The target here is a lysozyme inhibitor LprI N-terminal domain-containing protein from Undibacterium, possibly shown as only one domain of the whole. The site is mostly helical, running from Asp30 to Gln45, with Gln28 in a loop beside it, and its chemistry is mixed. Ile34, Ala36, Val37 and Ala41 offer nonpolar surface, Asp30 and Lys33 carry opposite charges near one end, and His40, Asp43, Thr44 and Gln45 make the other end polar. A binder has to cover the greasy part without stranding the charged and polar groups around it. Computed interface scores, not experiments, stand behind every statement about binding here, and the structures are models too.

Target sequence: MKLNSLFIRAVWCCVAVYPAQWSYAGEQPDELKIIAVQVHAMDTQYPVNSIHTNEEAESIVTQSEALQQRLQNWYVSAERHCYDLFFVNNCLKQIKIDRRQYLPTLQRMEIEAKAVQRQLRIIARDQELAQKQTK

The binder is a 70-residue minibinder that meets the site with its first and third helices.

Starting binder sequence: SPAAKKFSQLVQQFLELLAKYKAKKDDDEEEKAEIKAMMKELLEELEKMVEGGLDEAAKPAVEIVKELLQ

The predicted pose of the binder on its target:
Amino acid sequence: MKLNSLFIRAVWCCVAVYPAQWSYAGEQPDELKIIAVQVHAMDTQYPVNSIHTNEEAESIVTQSEALQQRLQNWYVSAERHCYDLFFVNNCLKQIKIDRRQYLPTLQRMEIEAKAVQRQLRIIARDQELAQKQTK
Amino acid sequence: SPAAKKFSQLVQQFLELLAKYKAKKDDDEEEKAEIKAMMKELLEELEKMVEGGLDEAAKPAVEIVKELLQ
């Protein structure tokens, strides 16, 4: 019975290693980099106060919301991975730093884009009202 | 700016190629090598644009593209 327990523990160790190998397939390290390069590209294209058209604003809102969701999904997955490590707290601290690296830029662009959309809707409504009054 | 818009478009093209590269099976080595060569060409163009005086925000993007290509 103790020999069988020892063999069962060895099998469990192999099974535990097997899931860990499966989870390191490289998708997670590349995922943050893929998000980050898109954030930097958007920041290059749309620095502070550079959004002017409805077309630009619609594109930025769509992209920023998608990247924020993608970053959150990455964060949840990265957090679960941290609990598999020996240095859990150092891992948790690092992923919070990584998220903070990109999240404020996305939020800034979304806020600015939505403000532009509101301004353009107000202008369009005022123009429609003015047109009705001239008739 | 037109240069910043082109930079962003090239980054998107790079990411599309990266996704195609990862989706190819290991037995498609010739096609994977062709895709990776196209990705290297995009990196060279991105580097030229940064050397040409694009905004400081573009430099981190190029470094990340280099890391993704490795």

In the starting model, binder Val11, Leu15, Leu18, Ile64 and Leu68 cover the nonpolar surface. Binder Lys22 pairs with target Asp30, and binder Glu67 pairs with target Lys33. This design is the first incumbent, and each step below is compared with the incumbent of its moment.

The first step makes three mutations at the polar end: Ala4 to Leu, Lys5 to Met and Ala58 to Ile. In the incumbent, Ala4 rests against target Thr44, Lys5 lies along target Gln45, and the backbone of Ala58 hydrogen-bonds to Thr44. Together the mutations are expected to hurt badly, and the incumbent stays. The model no longer settles on a docked arrangement, so there are no new contacts to read. One likely reason is that larger nonpolar side chains suit this polar corner poorly, though the three can't be told apart.

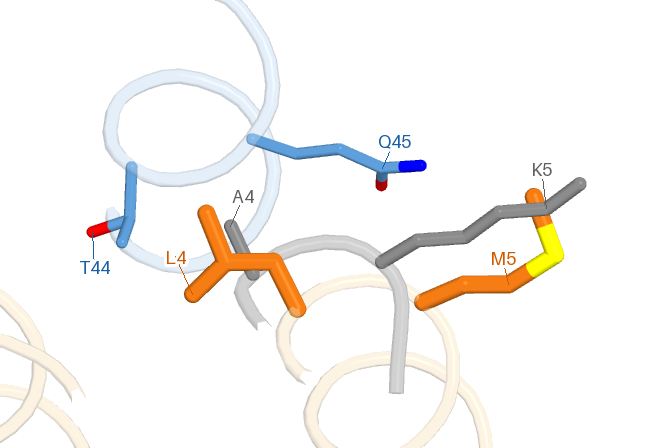
Ala4 to Leu and Lys5 to Met near target Thr44 and Gln45, with old side chains gray, new ones orange and target residues blue. Dashes in these pictures mark polar contacts in a single prediction; a bond that most other predictions lack is treated as absent in the text.

Next come two mutations on helix 3, Ala57 to Leu and Ile64 to Met. Ala57 sits against target Asp43 and Thr44, while Ile64 fills the space over Lys33, Ala36 and Val37 of the target. The prediction is again a large loss, and the incumbent is kept. No reliable docking emerges. Methionine is still nonpolar, so the added bulk at 57 may be the harder change to absorb, but nothing here separates the two.

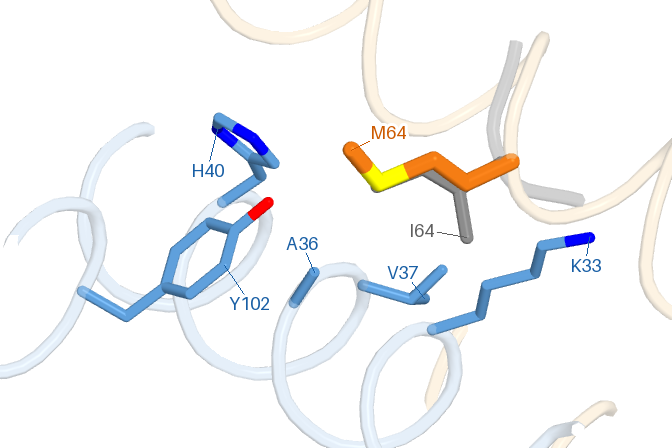
Ile64 to Met beside target Lys33, Ala36, Val37, His40 and Tyr102.

A single mutation follows: Ala4 to Glu, at the helix 1 position that touches target Thr44. It is expected to hurt, though less severely than the earlier changes, and it is not carried forward. The glutamate still lies against Thr44. What it probably lacks is a partner, since threonine is neutral and offers nothing to balance the new negative charge.

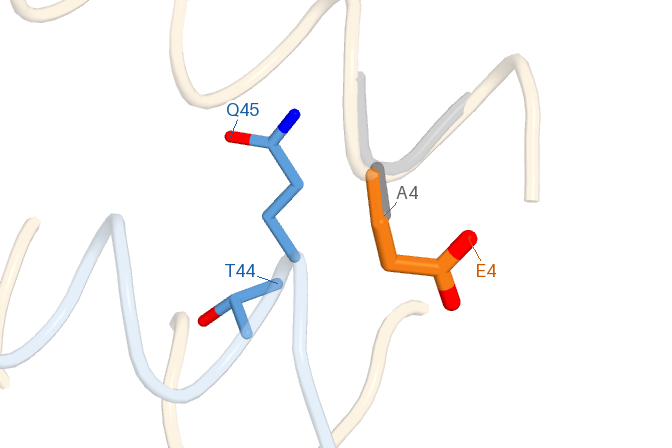
Ala4 to Glu beside target Thr44 and Gln45.

The next step combines Lys5 to Ala, Asp26 to Glu and Ala57 to Ser. Lys5 packs along target Gln45, Asp26 lies in a loop with no lasting contact to the target, and Ala57 rests on target Asp43 and Thr44. This set is expected to help, and it becomes the new incumbent. Ala5 now only grazes Gln45, and Glu26 remains clear of the target. Ser57 hydrogen-bonds to Thr44, and the unchanged binder Gln12 gains a hydrogen bond to target Gln38. A small polar side chain plausibly suits Thr44 better than a purely nonpolar one, but the credit belongs to the set.

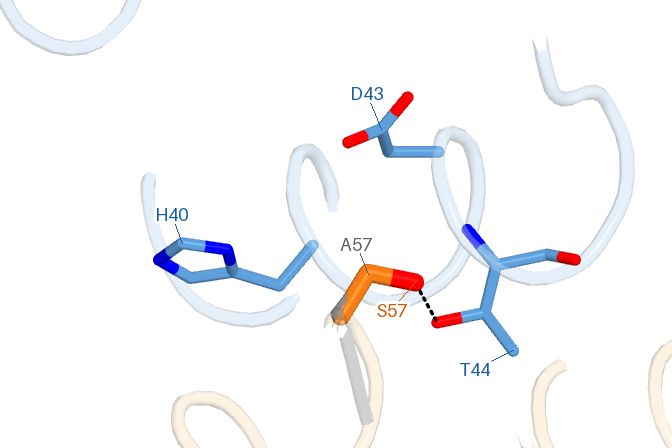
Ala57 to Ser beside target His40, Asp43 and Thr44.

On this incumbent, three helix 3 residues change at once: Ile64 to Tyr, Glu67 to Asn and Leu68 to Met. Ile64 covers target Lys33, Ala36 and Val37. Glu67 forms a salt bridge with Lys33, and Leu68 lies over Asp30, Lys33 and Ile34. The modelled interface is expected to be hurt badly, so the incumbent stands. The binder finds no dependable placement. Asparagine has no charge with which to answer Lys33, which may contribute, although the other two mutations could matter as much.

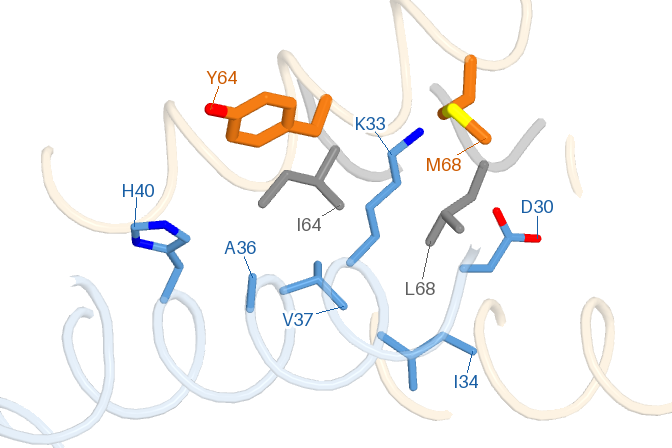
Ile64 to Tyr and Leu68 to Met, laid onto the earlier design's pose, with target Asp30, Lys33, Ile34, Ala36, Val37 and His40.

Ala61 to Lys is tried alone. Ala61 is on helix 3, where it makes only slight contact with target Val37 and His40. Despite that modest role, the mutation is expected to hurt badly, and the incumbent is unchanged. The prediction loses its defined docking. A long, positively charged side chain is probably a poor replacement for a tiny nonpolar one so close to Val37.

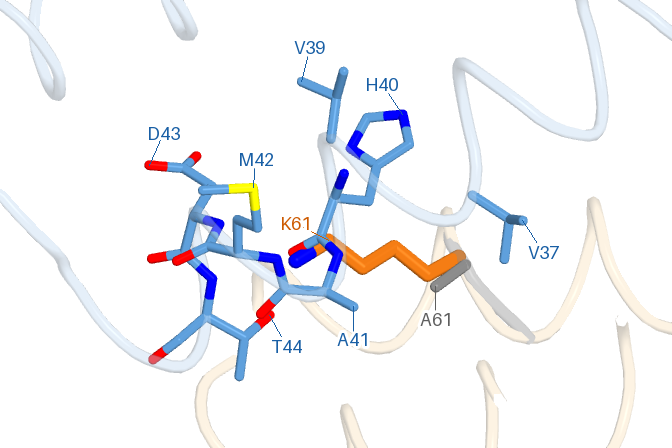
Ala61 to Lys, laid onto the earlier design's pose, with target Val37, Val39, His40, Ala41, Met42, Asp43 and Thr44.

Another triple mutation spans both helices: Ser8 to Glu, Leu15 to Met and Glu67 to Asn. Ser8 hydrogen-bonds to target Gln45, Leu15 packs over Ile34, Val37 and Gln38, and Glu67 holds its salt bridge to Lys33. The set is expected to do serious harm, and it is dropped. No trustworthy complex forms in the model. Losing the negative charge opposite Lys33 is again a reasonable suspect, but the shared result doesn't prove it.

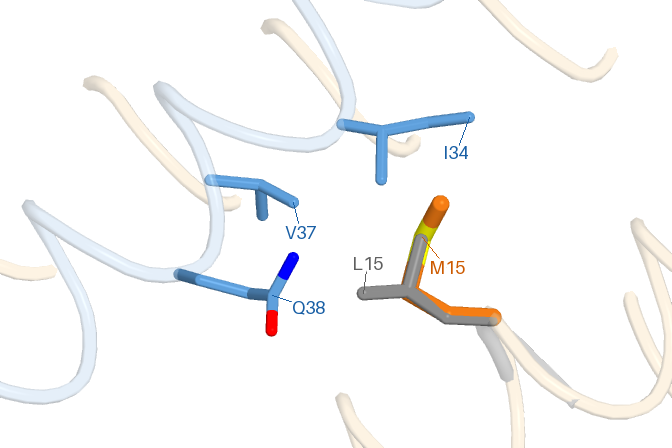
Leu15 to Met, laid onto the earlier design's pose, with target Ile34, Val37 and Gln38.

Position 61 returns with Ala61 to Pro, again tried alone, at the same lightly touching spot near target Val37 and His40. Binding is predicted to suffer badly, and the incumbent remains in place. As with lysine, the docked arrangement is lost. Proline tends to disrupt a helix because its backbone nitrogen has no hydrogen to donate, so damage to helix 3 itself is a plausible cause.

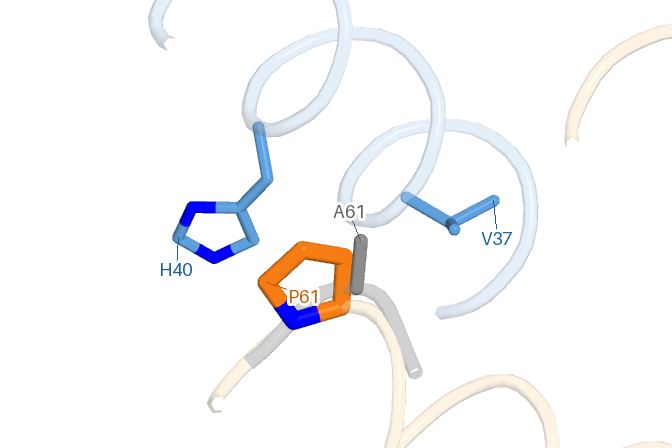
Ala61 to Pro beside target Val37 and His40.

One residue earlier, the mutation is Pro60 to Arg. Pro60 packs against target His40. The change is expected to help, and it joins the incumbent. Arg60 still packs on His40, while contacts shift around it. Binder Asp55 now touches and hydrogen-bonds to target Thr44, and Ser57 packs on His40. In exchange, the hydrogen bonds from Gln12 to Gln38 and from Ser57 to Thr44 disappear. The benefit may come from this rearrangement as much as from arginine's own contact.

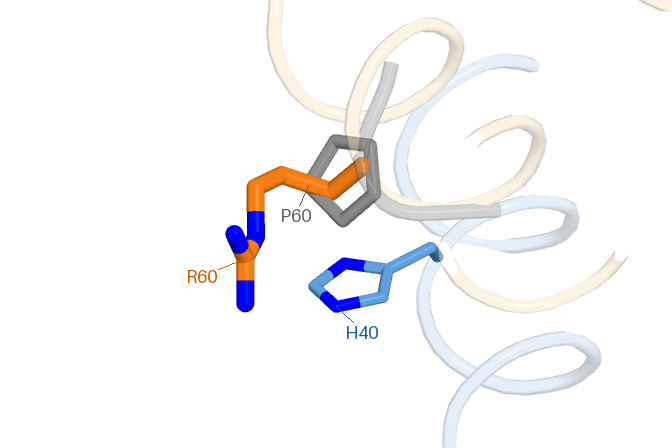
Pro60 to Arg beside target His40.

The next step changes three central contacts: Val11 to Arg, Lys22 to Glu and Ile64 to Ser. Val11 packs on target Val37 and Ala41, Lys22 pairs with Asp30, and Ile64 covers Lys33, Ala36 and Val37. The set is expected to hurt, and the incumbent is retained. The binder moves to a different place on the target. There, Arg11 packs on target Trp12 and hydrogen-bonds to the backbone of Trp12, Val15 and Tyr18. Glu22 forms a salt bridge with target Arg9, also contacting and hydrogen-bonding to Ser5, while Ser64 rests on target Val11. Two nonpolar anchors have become polar and the charge facing Asp30 has been reversed, which likely disfavors the original site.

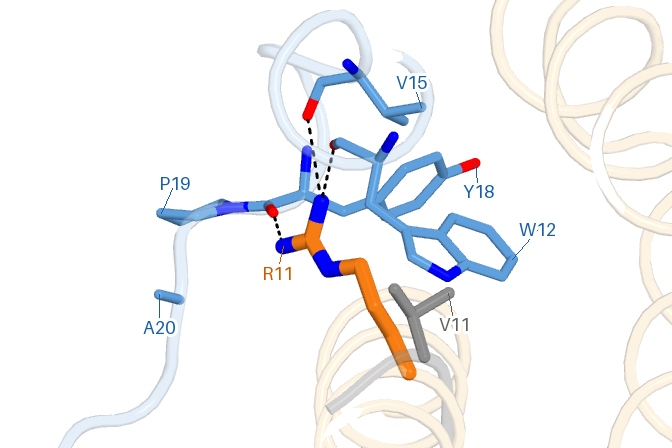
Val11 to Arg, with the old binder laid onto the new pose, near target Trp12, Val15, Tyr18, Pro19 and Ala20.

Leu18 to Tyr is a single mutation on helix 1, where the leucine packs on target Ile34. It is expected to make little difference, and the incumbent stays. Tyr18 keeps the Ile34 contact and adds packing and a hydrogen bond to target Asp30. Meanwhile, binder Glu67 no longer packs on Lys33 and Leu68 no longer packs on Ile34. Those gains and losses may roughly cancel.

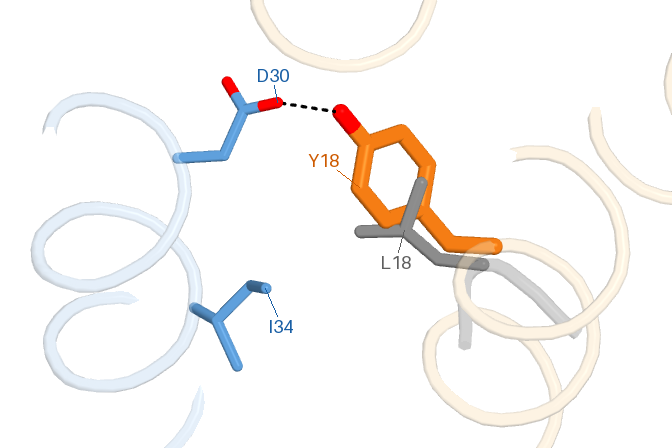
Leu18 to Tyr beside target Asp30 and Ile34.

Then Leu15 to Arg, Ser57 to Val and Glu67 to Arg are made together. Leu15 covers target Ile34, Val37 and Gln38. Ser57 packs on His40 and Asp43 and hydrogen-bonds to Asp43, and Glu67 pairs with Lys33. This combination is expected to hurt badly and goes no further. The model gives no settled interface. The set puts a charge over nonpolar surface and a positive side chain opposite Lys33, so charge mismatch is a likely part of the problem.

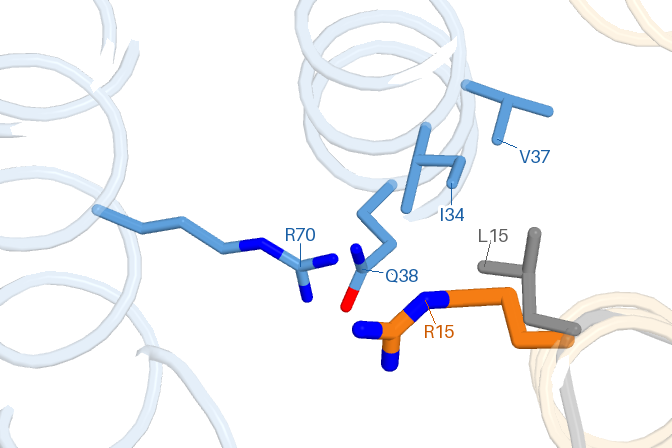
Leu15 to Arg, laid onto the earlier design's pose, with target Ile34, Val37, Gln38 and Arg70.

Gln12 to His, Leu15 to Met and Ala58 to Ile form the next set. Gln12 just brushes target Gln38, and Leu15 packs on Ile34, Val37 and Gln38. Ala58 touches Thr44 and hydrogen-bonds to it through its backbone. A large loss is predicted, leaving the incumbent as it was. This time contacts can be read. Met15 keeps all of leucine's partners, His12 has no lasting contact, and Ile58 still touches Thr44 but loses the backbone hydrogen bond. Binder Asp55 also loses Thr44, and Ser57 loses its packing on His40. New contacts from binder Phe7 to Ala41 and Val65 to Val37 don't make up for this. The bulk at 58 may be what disturbs the polar end, but the set does not isolate it.

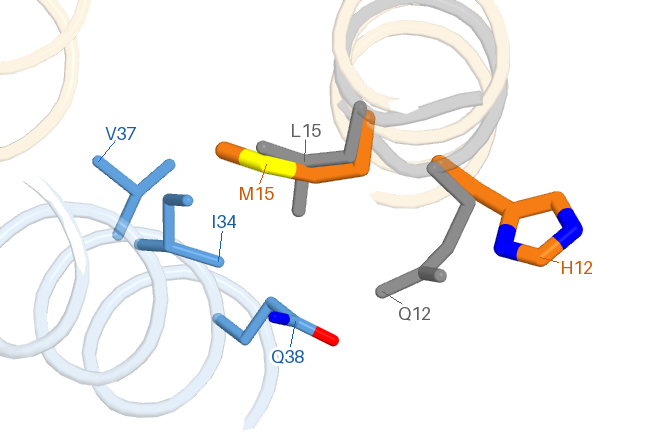
Leu15 to Met and Gln12 to His near target Ile34, Val37 and Gln38.

Asp27 to Ser changes a loop residue that makes no steady contact with the target. It is expected to leave binding about where it was, and the incumbent is kept. The serine doesn't reach the target either, which fits the flat result.

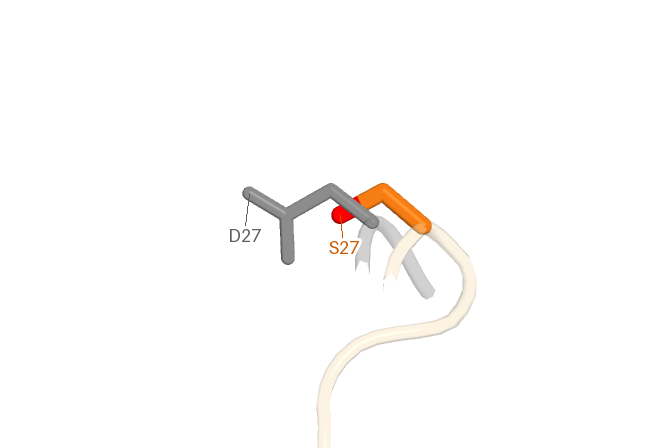
Asp27 to Ser in the binder's loop, with no target residue close enough to be drawn.

Leu15 to Ile tests the center of helix 1 alone, over target Ile34, Val37 and Gln38. The expected effect is close to nil, and the incumbent holds. Ile15 packs on the same three residues. The two side chains are similar in size and equally nonpolar, so the surface probably accepts either.

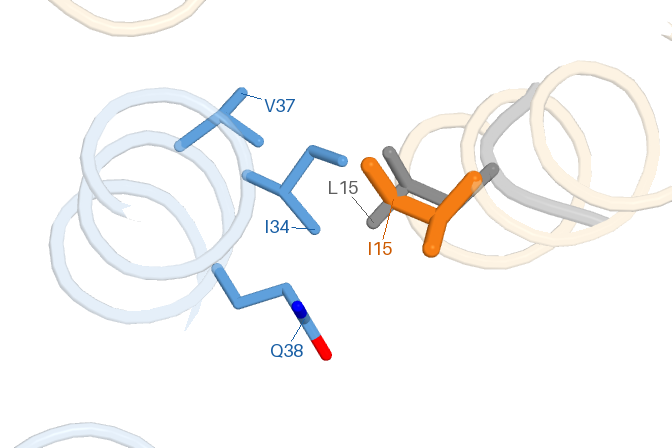
Leu15 to Ile beside target Ile34, Val37 and Gln38.

The following step joins Gln12 to Met, Ala58 to Leu and Glu67 to Tyr. Gln12 brushes target Gln38, Ala58 touches Thr44 and hydrogen-bonds to it through its backbone, and Glu67 pairs with Lys33. Together they are expected to hurt badly, and the incumbent survives. The prediction offers no stable docking. Tyrosine cannot replace the negative charge facing Lys33, a likely but unproven contributor.

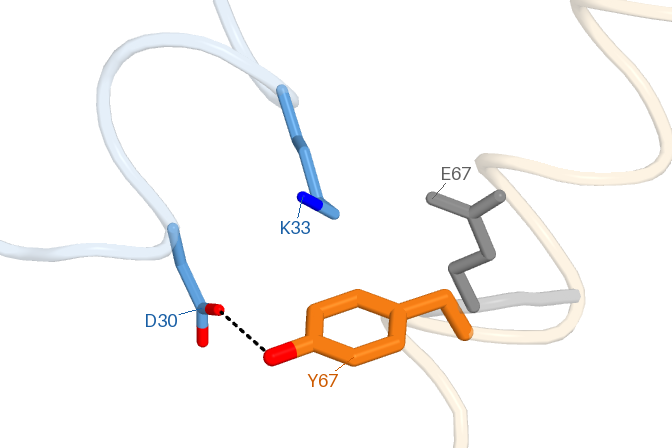
Glu67 to Tyr beside target Asp30 and Lys33.

Two mutations now fall on helix 2, Glu34 to Arg and Glu45 to Gln. Neither glutamate has a steady contact with the target. The pair is expected to help, and it enters the incumbent. Arg34 and Gln45 also stay clear of the target, so the contacts do not explain the gain. Both mutations remove a negative charge, but whether that matters is unknown.

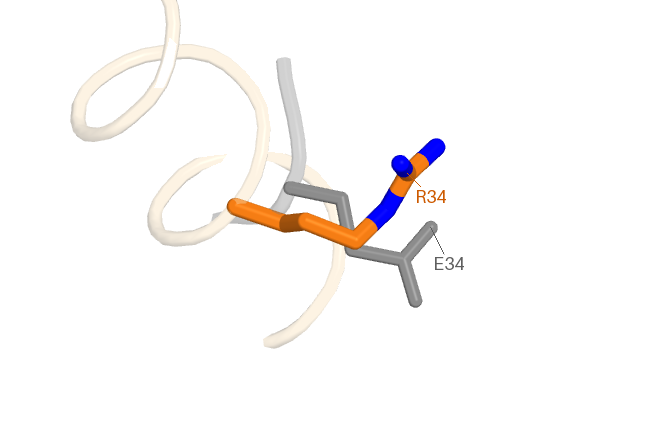
Glu34 to Arg on the binder's second helix, with no target residue close enough to be drawn.

Ser8 to Ala is paired with Glu29 to Ser. Ser8 hydrogen-bonds to target Gln45, and Glu29, on helix 2, has no lasting target contact. The pair is expected to change little, so the incumbent stays. Ala8 only grazes target Ala41 and Gln45, and Ser29 remains out of reach. The lost hydrogen bond probably contributes little, unless the change at 29 masks its cost.

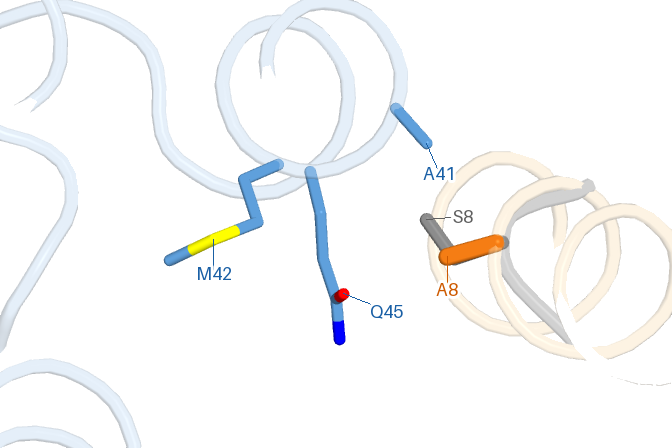
Ser8 to Ala beside target Ala41, Met42 and Gln45.

The overall best design is therefore the incumbent that carries Lys5 to Ala, Asp26 to Glu, Glu34 to Arg, Glu45 to Gln, Ala57 to Ser and Pro60 to Arg. It is predicted to be far better than the starting design.

Final binder sequence: SPAAAKFSQLVQQFLELLAKYKAKKEDDEEEKARIKAMMKELLEQLEKMVEGGLDESAKRAVEIVKELLQ

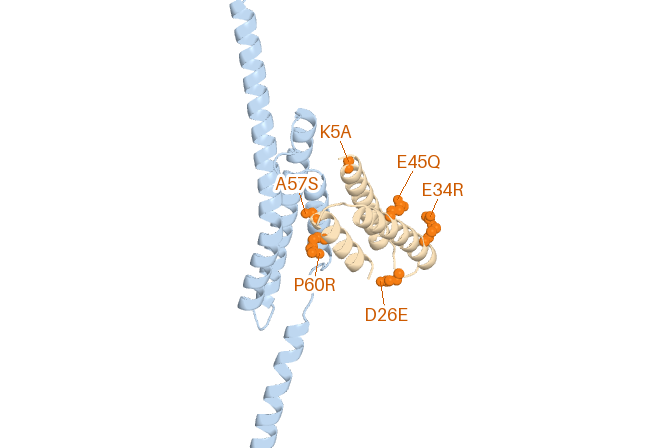
The whole final complex, with the target pale blue, the binder pale orange and the side chains that differ from the start shown as orange spheres.

For this target, the predictions favor a nonpolar core flanked by matched charges and a compact polar end. Binder positions 11, 15, 18, 64 and 68 carry the core over target Ile34, Ala36 and Val37, reaching Ala41. Leucine and isoleucine look interchangeable at 15, and tyrosine is tolerated at 18. Polar replacements at 11, 15 and 64 appear only in sets predicted to hurt, so avoiding them there is sensible but not proven residue by residue.

At the charged end, the models favor keeping Lys22 opposite target Asp30 and Glu67 opposite target Lys33. Every set that replaces Glu67, whether with asparagine, arginine or tyrosine, is expected to hurt badly, though always alongside other mutations.

Near target His40, Asp43 and Thr44, small side chains are the safer choice. Alanine is preferred over glutamate at 4, and over both lysine and proline at 61, each tested alone. Position 58 uses its backbone to reach Thr44, and larger side chains there occur only in losing sets. Serine at 57 belongs to a favorable set, arginine at 60 is favored on its own, and position 8 seems forgiving. Away from the interface, changes can be neutral, as at 27, or come with a predicted gain that contacts can't explain, as with the pair at 34 and 45.